Mutation trials on a nanobody against FtsK

The target is the DNA translocase FtsK from Marinobacter nauticus.

Target sequence: MASGPDTSAGMPGHGEGEGADPLYFEAVQLVTESRRASISRIQRVFKIGYTRASHLMDELEVNGVVSPADHNGVREVLAPKRAEVTA

Starting nanobody sequence: DVQLQESGGGSVQAGGSLTLSCTASGLSFNFNRGGWYRQAPGKERELIATINWRGTPKYKDSVQGRFIITRDNTGDNTKSTVTLQMNRLKPEDTAVYYCNTVNIYTRAETWGQGTRVTVSS

Computed backbone of the complex, before any changes:
């Protein structure tokens, strides 16, 4: 959680150096506990816009928490909830 | 904590091959994304290959087709090995190679100390 997330220095040039969204942890909990992976649910629960929710979903996909969207836009939740895999 | 140990670096002539290994132990290594980064002198560290916890690889264009990332999850959630097979090496592949893992639930990162690869023409 950066102390200055609203700085314009976060704009990308050609770099992919954006910091991870601080809601990632809560998004993982949401999808793995509910077993539902939808952008609209993320938007509603966290009260965020489509673009930010879409980026959260992309992070979940990159990490293998959810599948890529199929041709209907449907995603599978792939990761078990955290309580089942941590001590 | 998870601890990473890299091995397999060294010197090789252009066109040669090397295999890097990254062994992790700890909590649930199985639920981490594995990655290999490299840093050439005077340049920023760059991500070159990842393998998610289900075994799906992704590669940077510059290594696509030459490097192969794999992981060995032999039924034990407490130990795993991520391997980078590097073929048809070029002098521009000369760098320190770092293994990392990213926990898929927390994004906690663990980094190895790096292993040096030198490719001479």
């Amino acid at each position: 959680m950066a102390s200055g997330p609203d700085t314009s220095a976060g704009m990308p040039g050609h770099g992919e150096g954006e910091g991870a969204d601080p809601l990632y942890f809560e998004a993982v909990q949401l999808v793995t506990e509910s077993r539902r992976a939808s952008i609209s649910r993320i938007q509603r629960v966290f009260k965020i816009g489509y673009t930010r929710a879409s980026h959260l979903m992309d992070e979940l996909e990159v990490n293998g928490v959810v599948s890529p969207a199929d041709h209907n836009g449907v995603r599978e939740v792939l990761a078990p909830k955290r309580a089942e895999v941590t001590a | 904590d998870v601890q990473l140990q890299e091995s397999g670096g060294g010197s090789v002539q252009a066109g040669g091959s090397l295999t890097l290994s990254c062994t992790a132990s700890g909590l649930s290594f199985n639920f981490n994304r594995g990655g290999w980064y490299r840093q050439a002198p005077g340049k920023e560290r760059e991500l070159i290959a990842t393998i998610n916890w289900r075994g799906t690889p992704k590669y940077k264009d510059s290594v696509q087709g030459r490097f192969i990332i794999t992981r060995d999850n032999t039924g034990d959630n407490t130990k795993s090995t991520v391997t980078l097979q590097m073929n048809r090496l070029k002098p521009e592949d000369t760098a320190v190679y770092y293994c990392n893992t990213v926990n898929i639930y927390t994004r906690a990162e663990t980094w190895g100390q790096g292993t040096r690869v030198t490719v001479s023409s």

All structures and outcomes here are model predictions, and experiments might show something different.

Trial 1 is Y105I. With the starting design as the reference, predicted affinity decreases. Binder Y105, in CDR3, lies against target V28, A79, P80, R82 and V85 and hydrogen bonds to the P80 backbone. Isoleucine keeps only R82 and V85, the pose shifts, and binder I104 loses its hold on target Y24, N63 and V65. A short branched side chain probably cannot span this largely nonpolar patch, and it has no hydroxyl to offer the backbone.

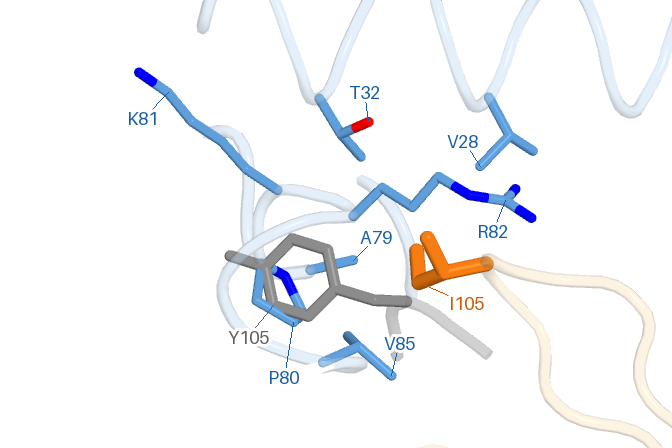
Y105I beside target V28, P80, R82 and V85, with the old side chain gray, the new one orange and target residues blue. Only one of the repeated predictions is pictured each time, with dashes for its possible hydrogen bonds; only those that persist from model to model count as bonds in the text.

Trial 2 is K58L+R107N. The modelled interaction gains strength, and this variant becomes the reference. Binder R107 rests on target A20 and Y24 and hydrogen bonds to the D21 backbone. In a shifted pose, asparagine keeps that packing and bonds to target N63 instead. Binder position 58, in CDR2, makes no lasting contact as either residue. The new amide pairing may help, but neither mutation is tested alone.

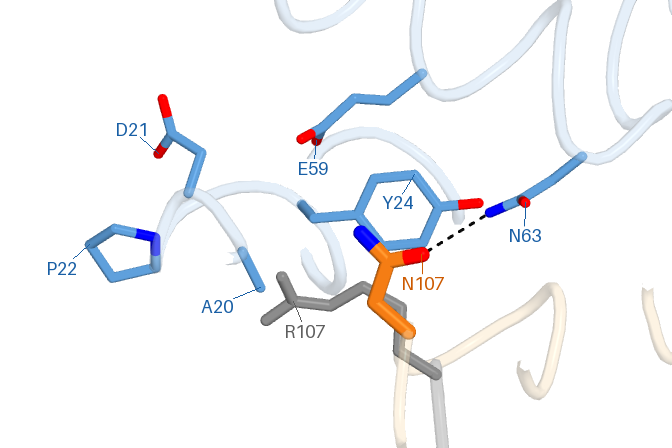
R107N with target A20, D21, Y24 and N63.

Trial 3 tests F31I+W53Q. Predicted verdict: a large loss. In the reference, F31 of CDR1 covers target P80 and V85, while W53 of CDR2 lies across target G64, L78 and A79 and bonds to the G64 backbone. The variant cannot be placed reliably on the target. Removing both rings plausibly takes away too much nonpolar surface, though the share of each is unknown.

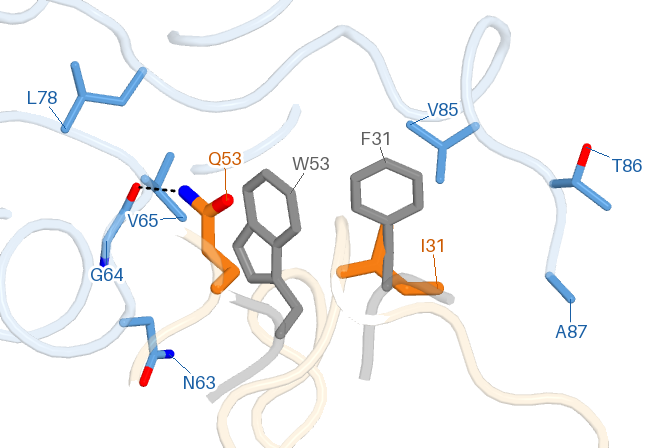
F31I+W53Q with target G64, L78 and V85.

Trial 4 sets N52D+N107G against the reference: they are predicted to bind about the same, and the reference stays. Binder position 52 touches target G64 as either residue. Glycine at binder 107 gives up target A20 and the bond to N63 and only grazes Y24, while binder R33 gains packing against N63. Either the side chain at 107 contributes little here, or the other changes make up for it.

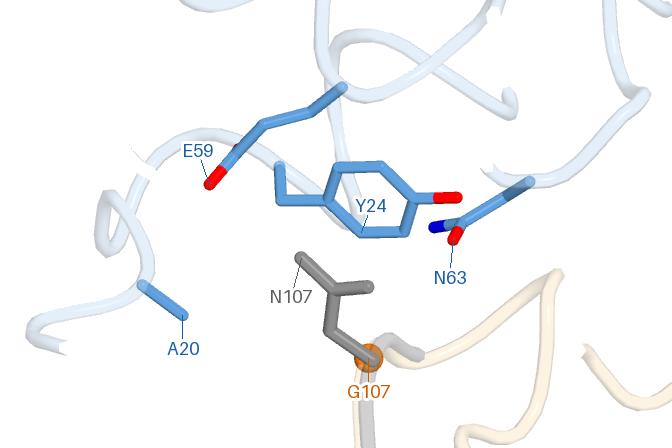
N107G with target A20, Y24, E59 and N63.

Trial 5 is F31Y+Y105L. Computed affinity falls below that of the reference. Tyrosine at binder 31 keeps the contacts with target P80 and V85. Leucine at binder 105 also reaches those residues, but loses V28, R82 and the bond to the P80 backbone. The pose shifts, and binder I104 no longer bonds to target Y24. The resemblance to trial 1 points toward Y105L, without clearing F31Y.

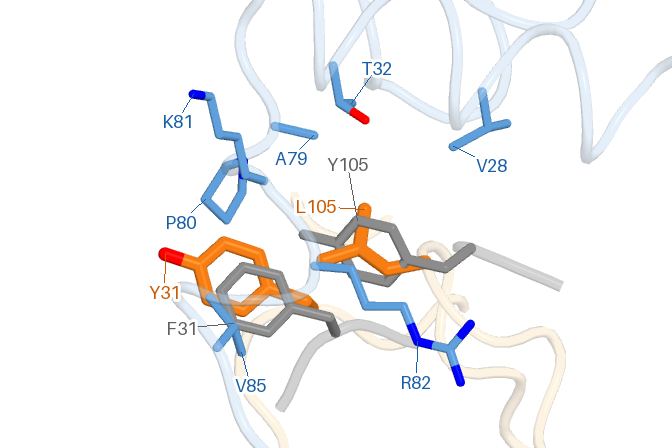
F31Y+Y105L with target V28, P80, R82 and V85.

Trial 6 is I104S+Y105L. The predicted interaction loses much of its strength against the reference, and no dependable pose emerges. Binder I104 normally sits against target N63 and V65, with its backbone bonded to Y24. Serine could in principle keep a backbone bond, but offers little nonpolar surface to hold the loop in place. Losing that along with the neighboring tyrosine probably leaves CDR3 poorly anchored.

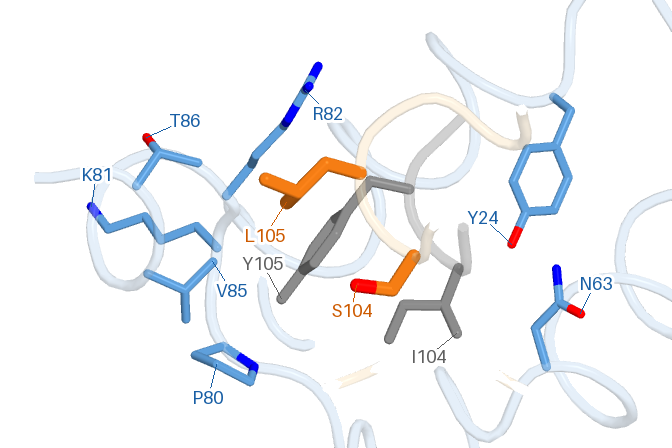
I104S+Y105L laid onto the earlier design's pose, with target Y24, N63, P80 and V85.

Trial 7 tests R33K+N52A. Predicted verdict: a loss. Binder R33, in CDR1, leans on target V62 and hydrogen bonds to N63. Lysine keeps the charge and the bond, but its packing moves from V62 to N63 as the pose shifts. Alanine at binder 52 loses touch with target G64. A positive charge at 33 is evidently not enough to preserve the interface in this pair.

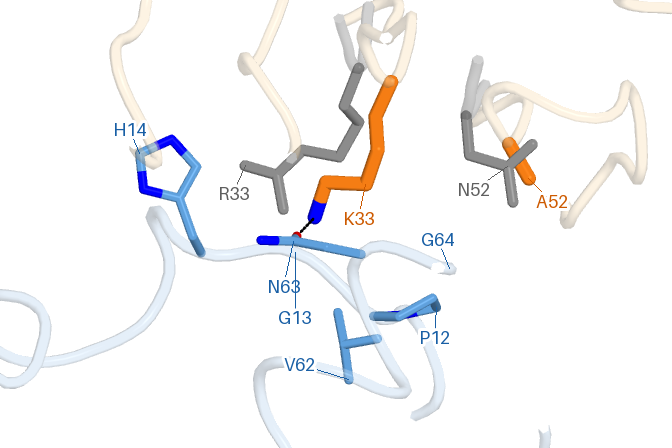
R33K+N52A with target V62, N63 and G64.

Trial 8 sets R33L against the reference: the variant is predicted to bind far more weakly. Leucine touches target N63 but cannot hydrogen bond through its side chain, the contact with target V62 goes, and the pose shifts. This mutation stands alone, so the cost belongs to binder position 33, which seems to need the reach and polar tip of arginine.

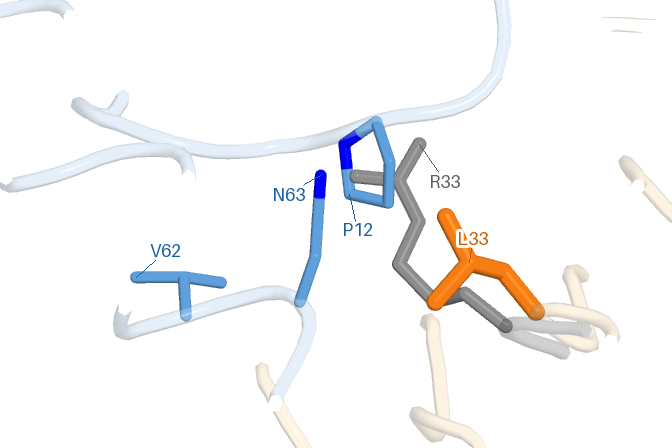
R33L with target P12, V62 and N63.

Trial 9 is R33M. Predicted affinity drops sharply from the reference. Like leucine, methionine meets target N63 without the hydrogen bond or the V62 contact. In the shifted pose, binder Y105 also stops packing against target P80, and binder T106 leaves target F25. A long flexible chain does not replace arginine, which suggests that the charged, hydrogen-bonding end matters.

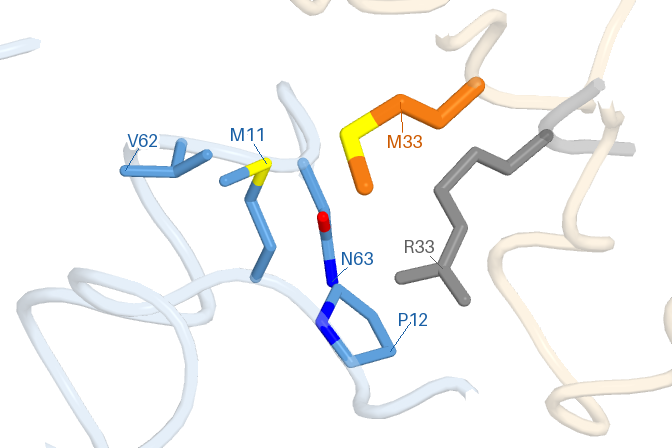
R33M with target M11, P12, V62 and N63.

Trial 10 is W53Y. The modelled interaction loses strength against the reference. Tyrosine stays against target G64 and A79 but gives up packing on L78, and it exchanges the bond to the G64 backbone for bonds to the backbones of L78 and A79. These new bonds apparently do not repay the change, perhaps because a hydroxyl must shed water to make them.

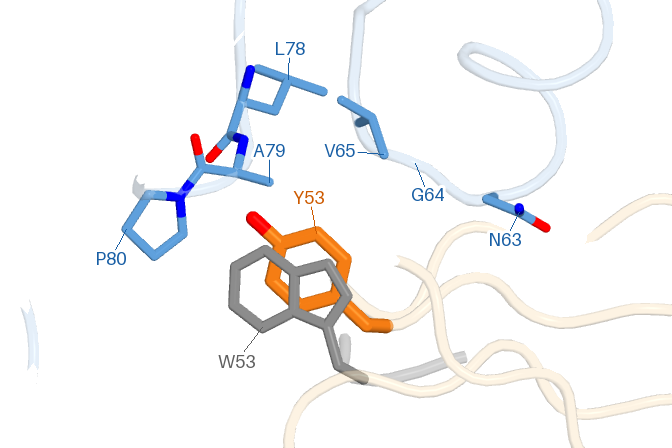
W53Y with target G64, L78 and A79.

Trial 11 tests F31S+L58I. Predicted verdict: a loss. Serine at binder 31 does not hold target P80 and V85 as phenylalanine does, and binder Y105 loses its packing on P80 too. Binder position 58 has no persistent contact before or after. F31S is therefore the likelier cause, and the rings at 31 and 105 may support each other on this shared patch.

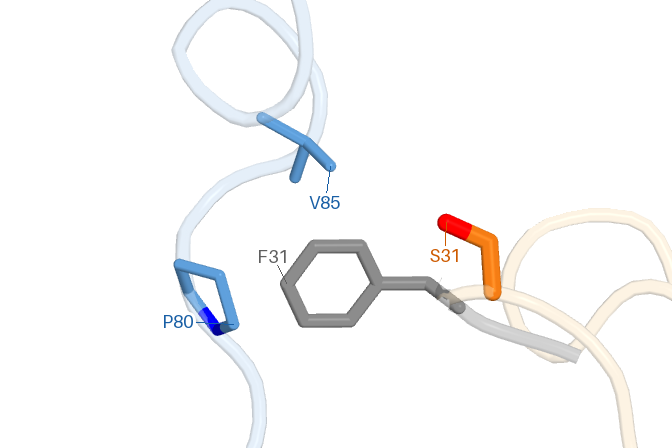
F31S with target P80 and V85.

Trial 12 sets F31N+R54P against the reference: the variant is expected to bind much more weakly. The polar asparagine at binder 31 lets go of target P80 and V85, and binder Y105 also loses V85. Binder R54 lies against target L78, whereas proline only brushes G64. Proline may also constrain the CDR2 backbone, so both loops could contribute to the loss.

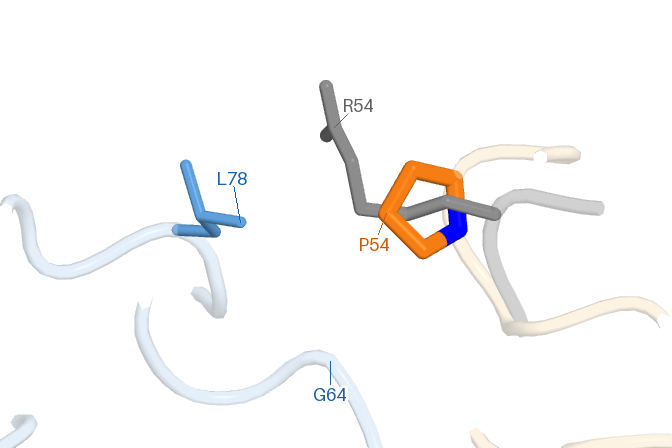
R54P with target G64 and L78.

Trial 13 is N103D+N107E. Predicted affinity increases, and both mutations pass into the reference. Binder position 103 goes from a marginal touch on target N63 to no stable contact. In a shifted pose, glutamate at binder 107 keeps target Y24 and the bond to N63, and trades A20 for E59. That puts negative charges close together, which is normally unfavorable, so the contacts do not explain the gain.

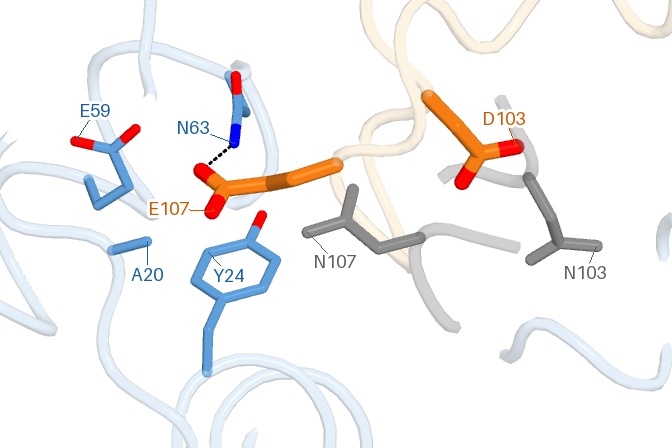
N103D+N107E with target A20, Y24, E59 and N63.

Trial 14 is F29E+N52S. The computed interaction is far weaker than that of the reference. Binder F29 has no regular partner, while glutamate there forms a salt bridge with target R82. Serine at binder 52 loses faint contacts with target V62, N63 and G64. The pose shifts, and binder F31 and Y105 both come off target V85. The salt bridge may come at the expense of more valuable nonpolar packing, though N52S could also be responsible.

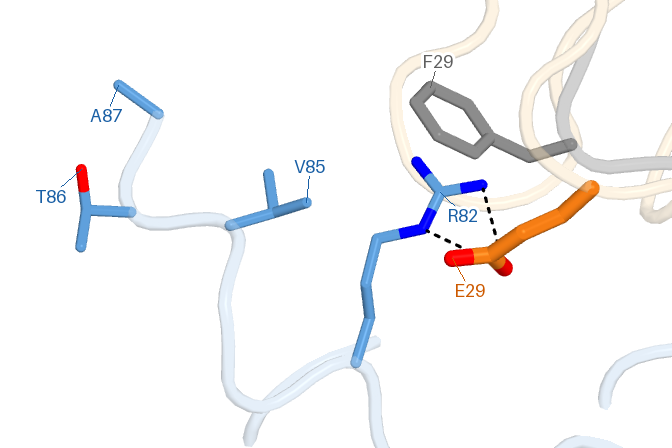
F29E with target R82, V85 and T86.

Trial 15 tests R33P+N52K. Predicted verdict: a large loss. The variant has no trustworthy placement, so its contacts are unknown. Proline removes the side chain that engages target V62 and N63, and lysine adds bulk and charge where binder N52 only skims the same stretch. The earlier single mutations at 33 suggest that losing arginine could be enough to account for this.

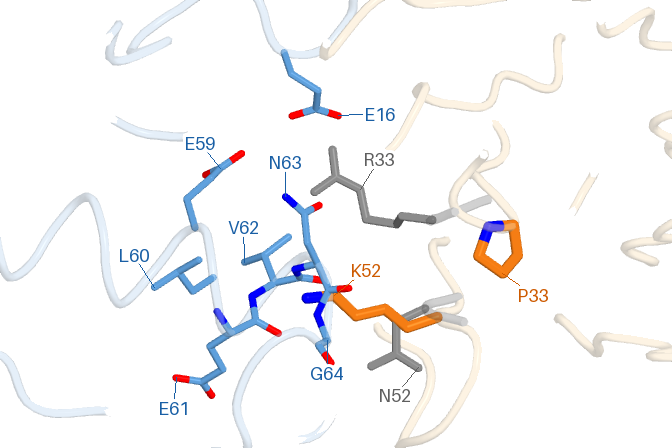
R33P+N52K laid onto the earlier design's pose, with target E59, V62, N63 and G64.

Trial 16 sets W53F+T106S against the reference: predicted binding is about equal, and neither mutation is kept. Phenylalanine retains target G64 and A79 but loses L78 and the backbone bond. Binder T106 rests on target F25, whereas serine only grazes F25 and R82. As the pose shifts, binder R33 loses target V62 and its bond to N63, and binder I104 loses its bond to target Y24. New contacts may compensate, as binder N52 engages target V62 and N63 and binder R54 meets target G64.

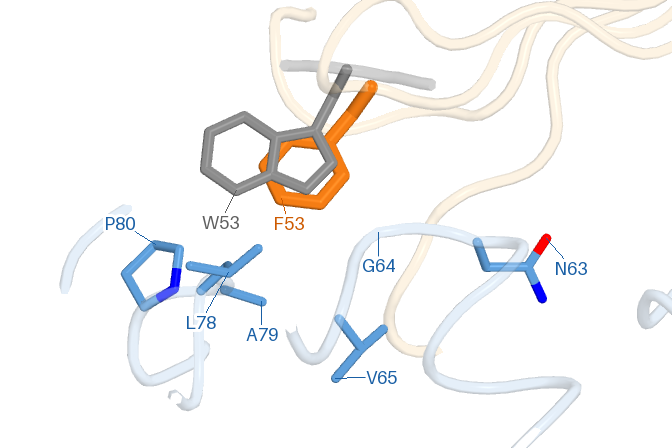
W53F with target G64, L78 and A79.

Trial 17 is N52G+T106N. Predicted affinity decreases greatly relative to the reference. Glycine at binder 52 makes no lasting contact, and asparagine at 106 hardly reaches target F25 and R82. The pose shifts, taking binder R33 off target V62 and binder I104 off target Y24 and N63, although binder W53 gains a bond to the N63 backbone and binder E107 reaches F25. The losses resemble those of trial 16, but here position 52 has no side chain to compensate, which may explain the difference.

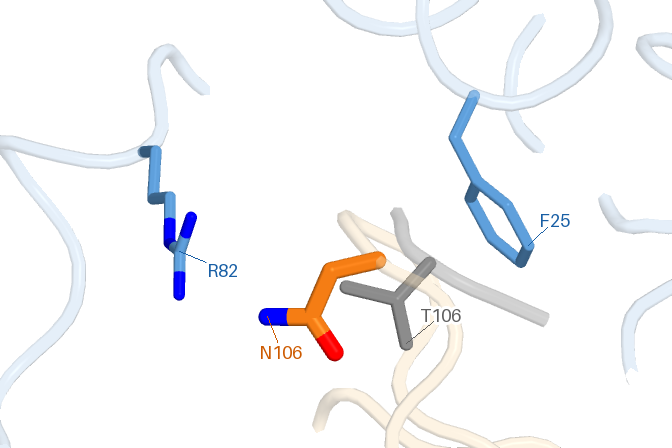
T106N with target F25 and R82.

Trial 18 is S28I. The modelled interaction gains strength, and the variant becomes the reference. Binder position 28, in CDR1, has no stable target contact as serine or isoleucine. Elsewhere, binder L58 now settles against target V62. The branched side chain may influence the shape of the loop, but the contacts offer no direct explanation.

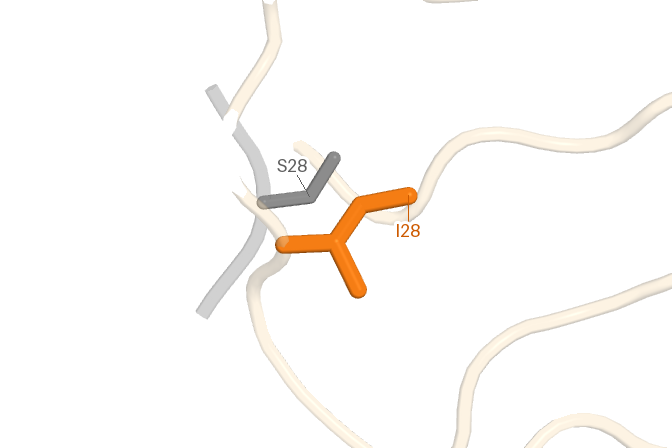
S28I, with no target residue close enough to be drawn.

The best design overall carries S28I+K58L+N103D+R107E relative to the start. It is predicted to bind far better than the starting nanobody, and its interface is modelled with confidence.

Final sequence: DVQLQESGGGSVQAGGSLTLSCTASGLIFNFNRGGWYRQAPGKERELIATINWRGTPLYKDSVQGRFIITRDNTGDNTKSTVTLQMNRLKPEDTAVYYCNTVDIYTEAETWGQGTRVTVSS

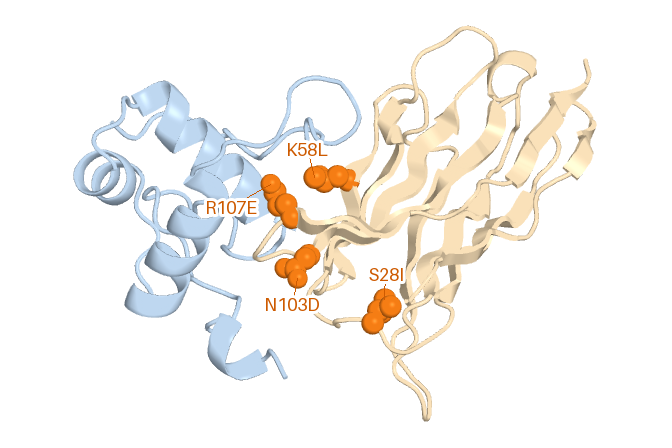
The whole final complex, with the target pale blue, the binder pale orange and the side chains that differ from the start as orange spheres.

Against this target, the predictions favor aromatic side chains over the nonpolar surface around target P80 and V85. Binder F31 and Y105 share that patch, with the tyrosine also bonding to the P80 backbone. Binder W53 covers the adjoining target G64, L78 and A79. Phenylalanine is tolerated there alongside T106S, while tyrosine fares worse. Arginine is preferred at binder 33, where in the final model it touches target P12 and V62, bonds to N63 and forms a salt bridge with E59.

Around this core, the favored design keeps nonpolar I104 against target N63 and V65, T106 on target F25, R54 on target L78 and N52 beside target G64, though these binder positions are changed only in pairs. The final model also places binder F29 on target V85 and T86, and binder Y37, L47 and T50 along the target loop from M11 to G15. Binder position 107 accepts varied side chains, and the predicted gains come from mutations there and at 28, 58 and 103, with the core residues left intact.

The predictions disfavor aliphatic or small polar replacements for the rings at binder 31, 53 and 105, as well as nonpolar residues at 33. They also suggest that a new hydrogen bond or salt bridge is no assurance of improvement when existing packing is lost along with it.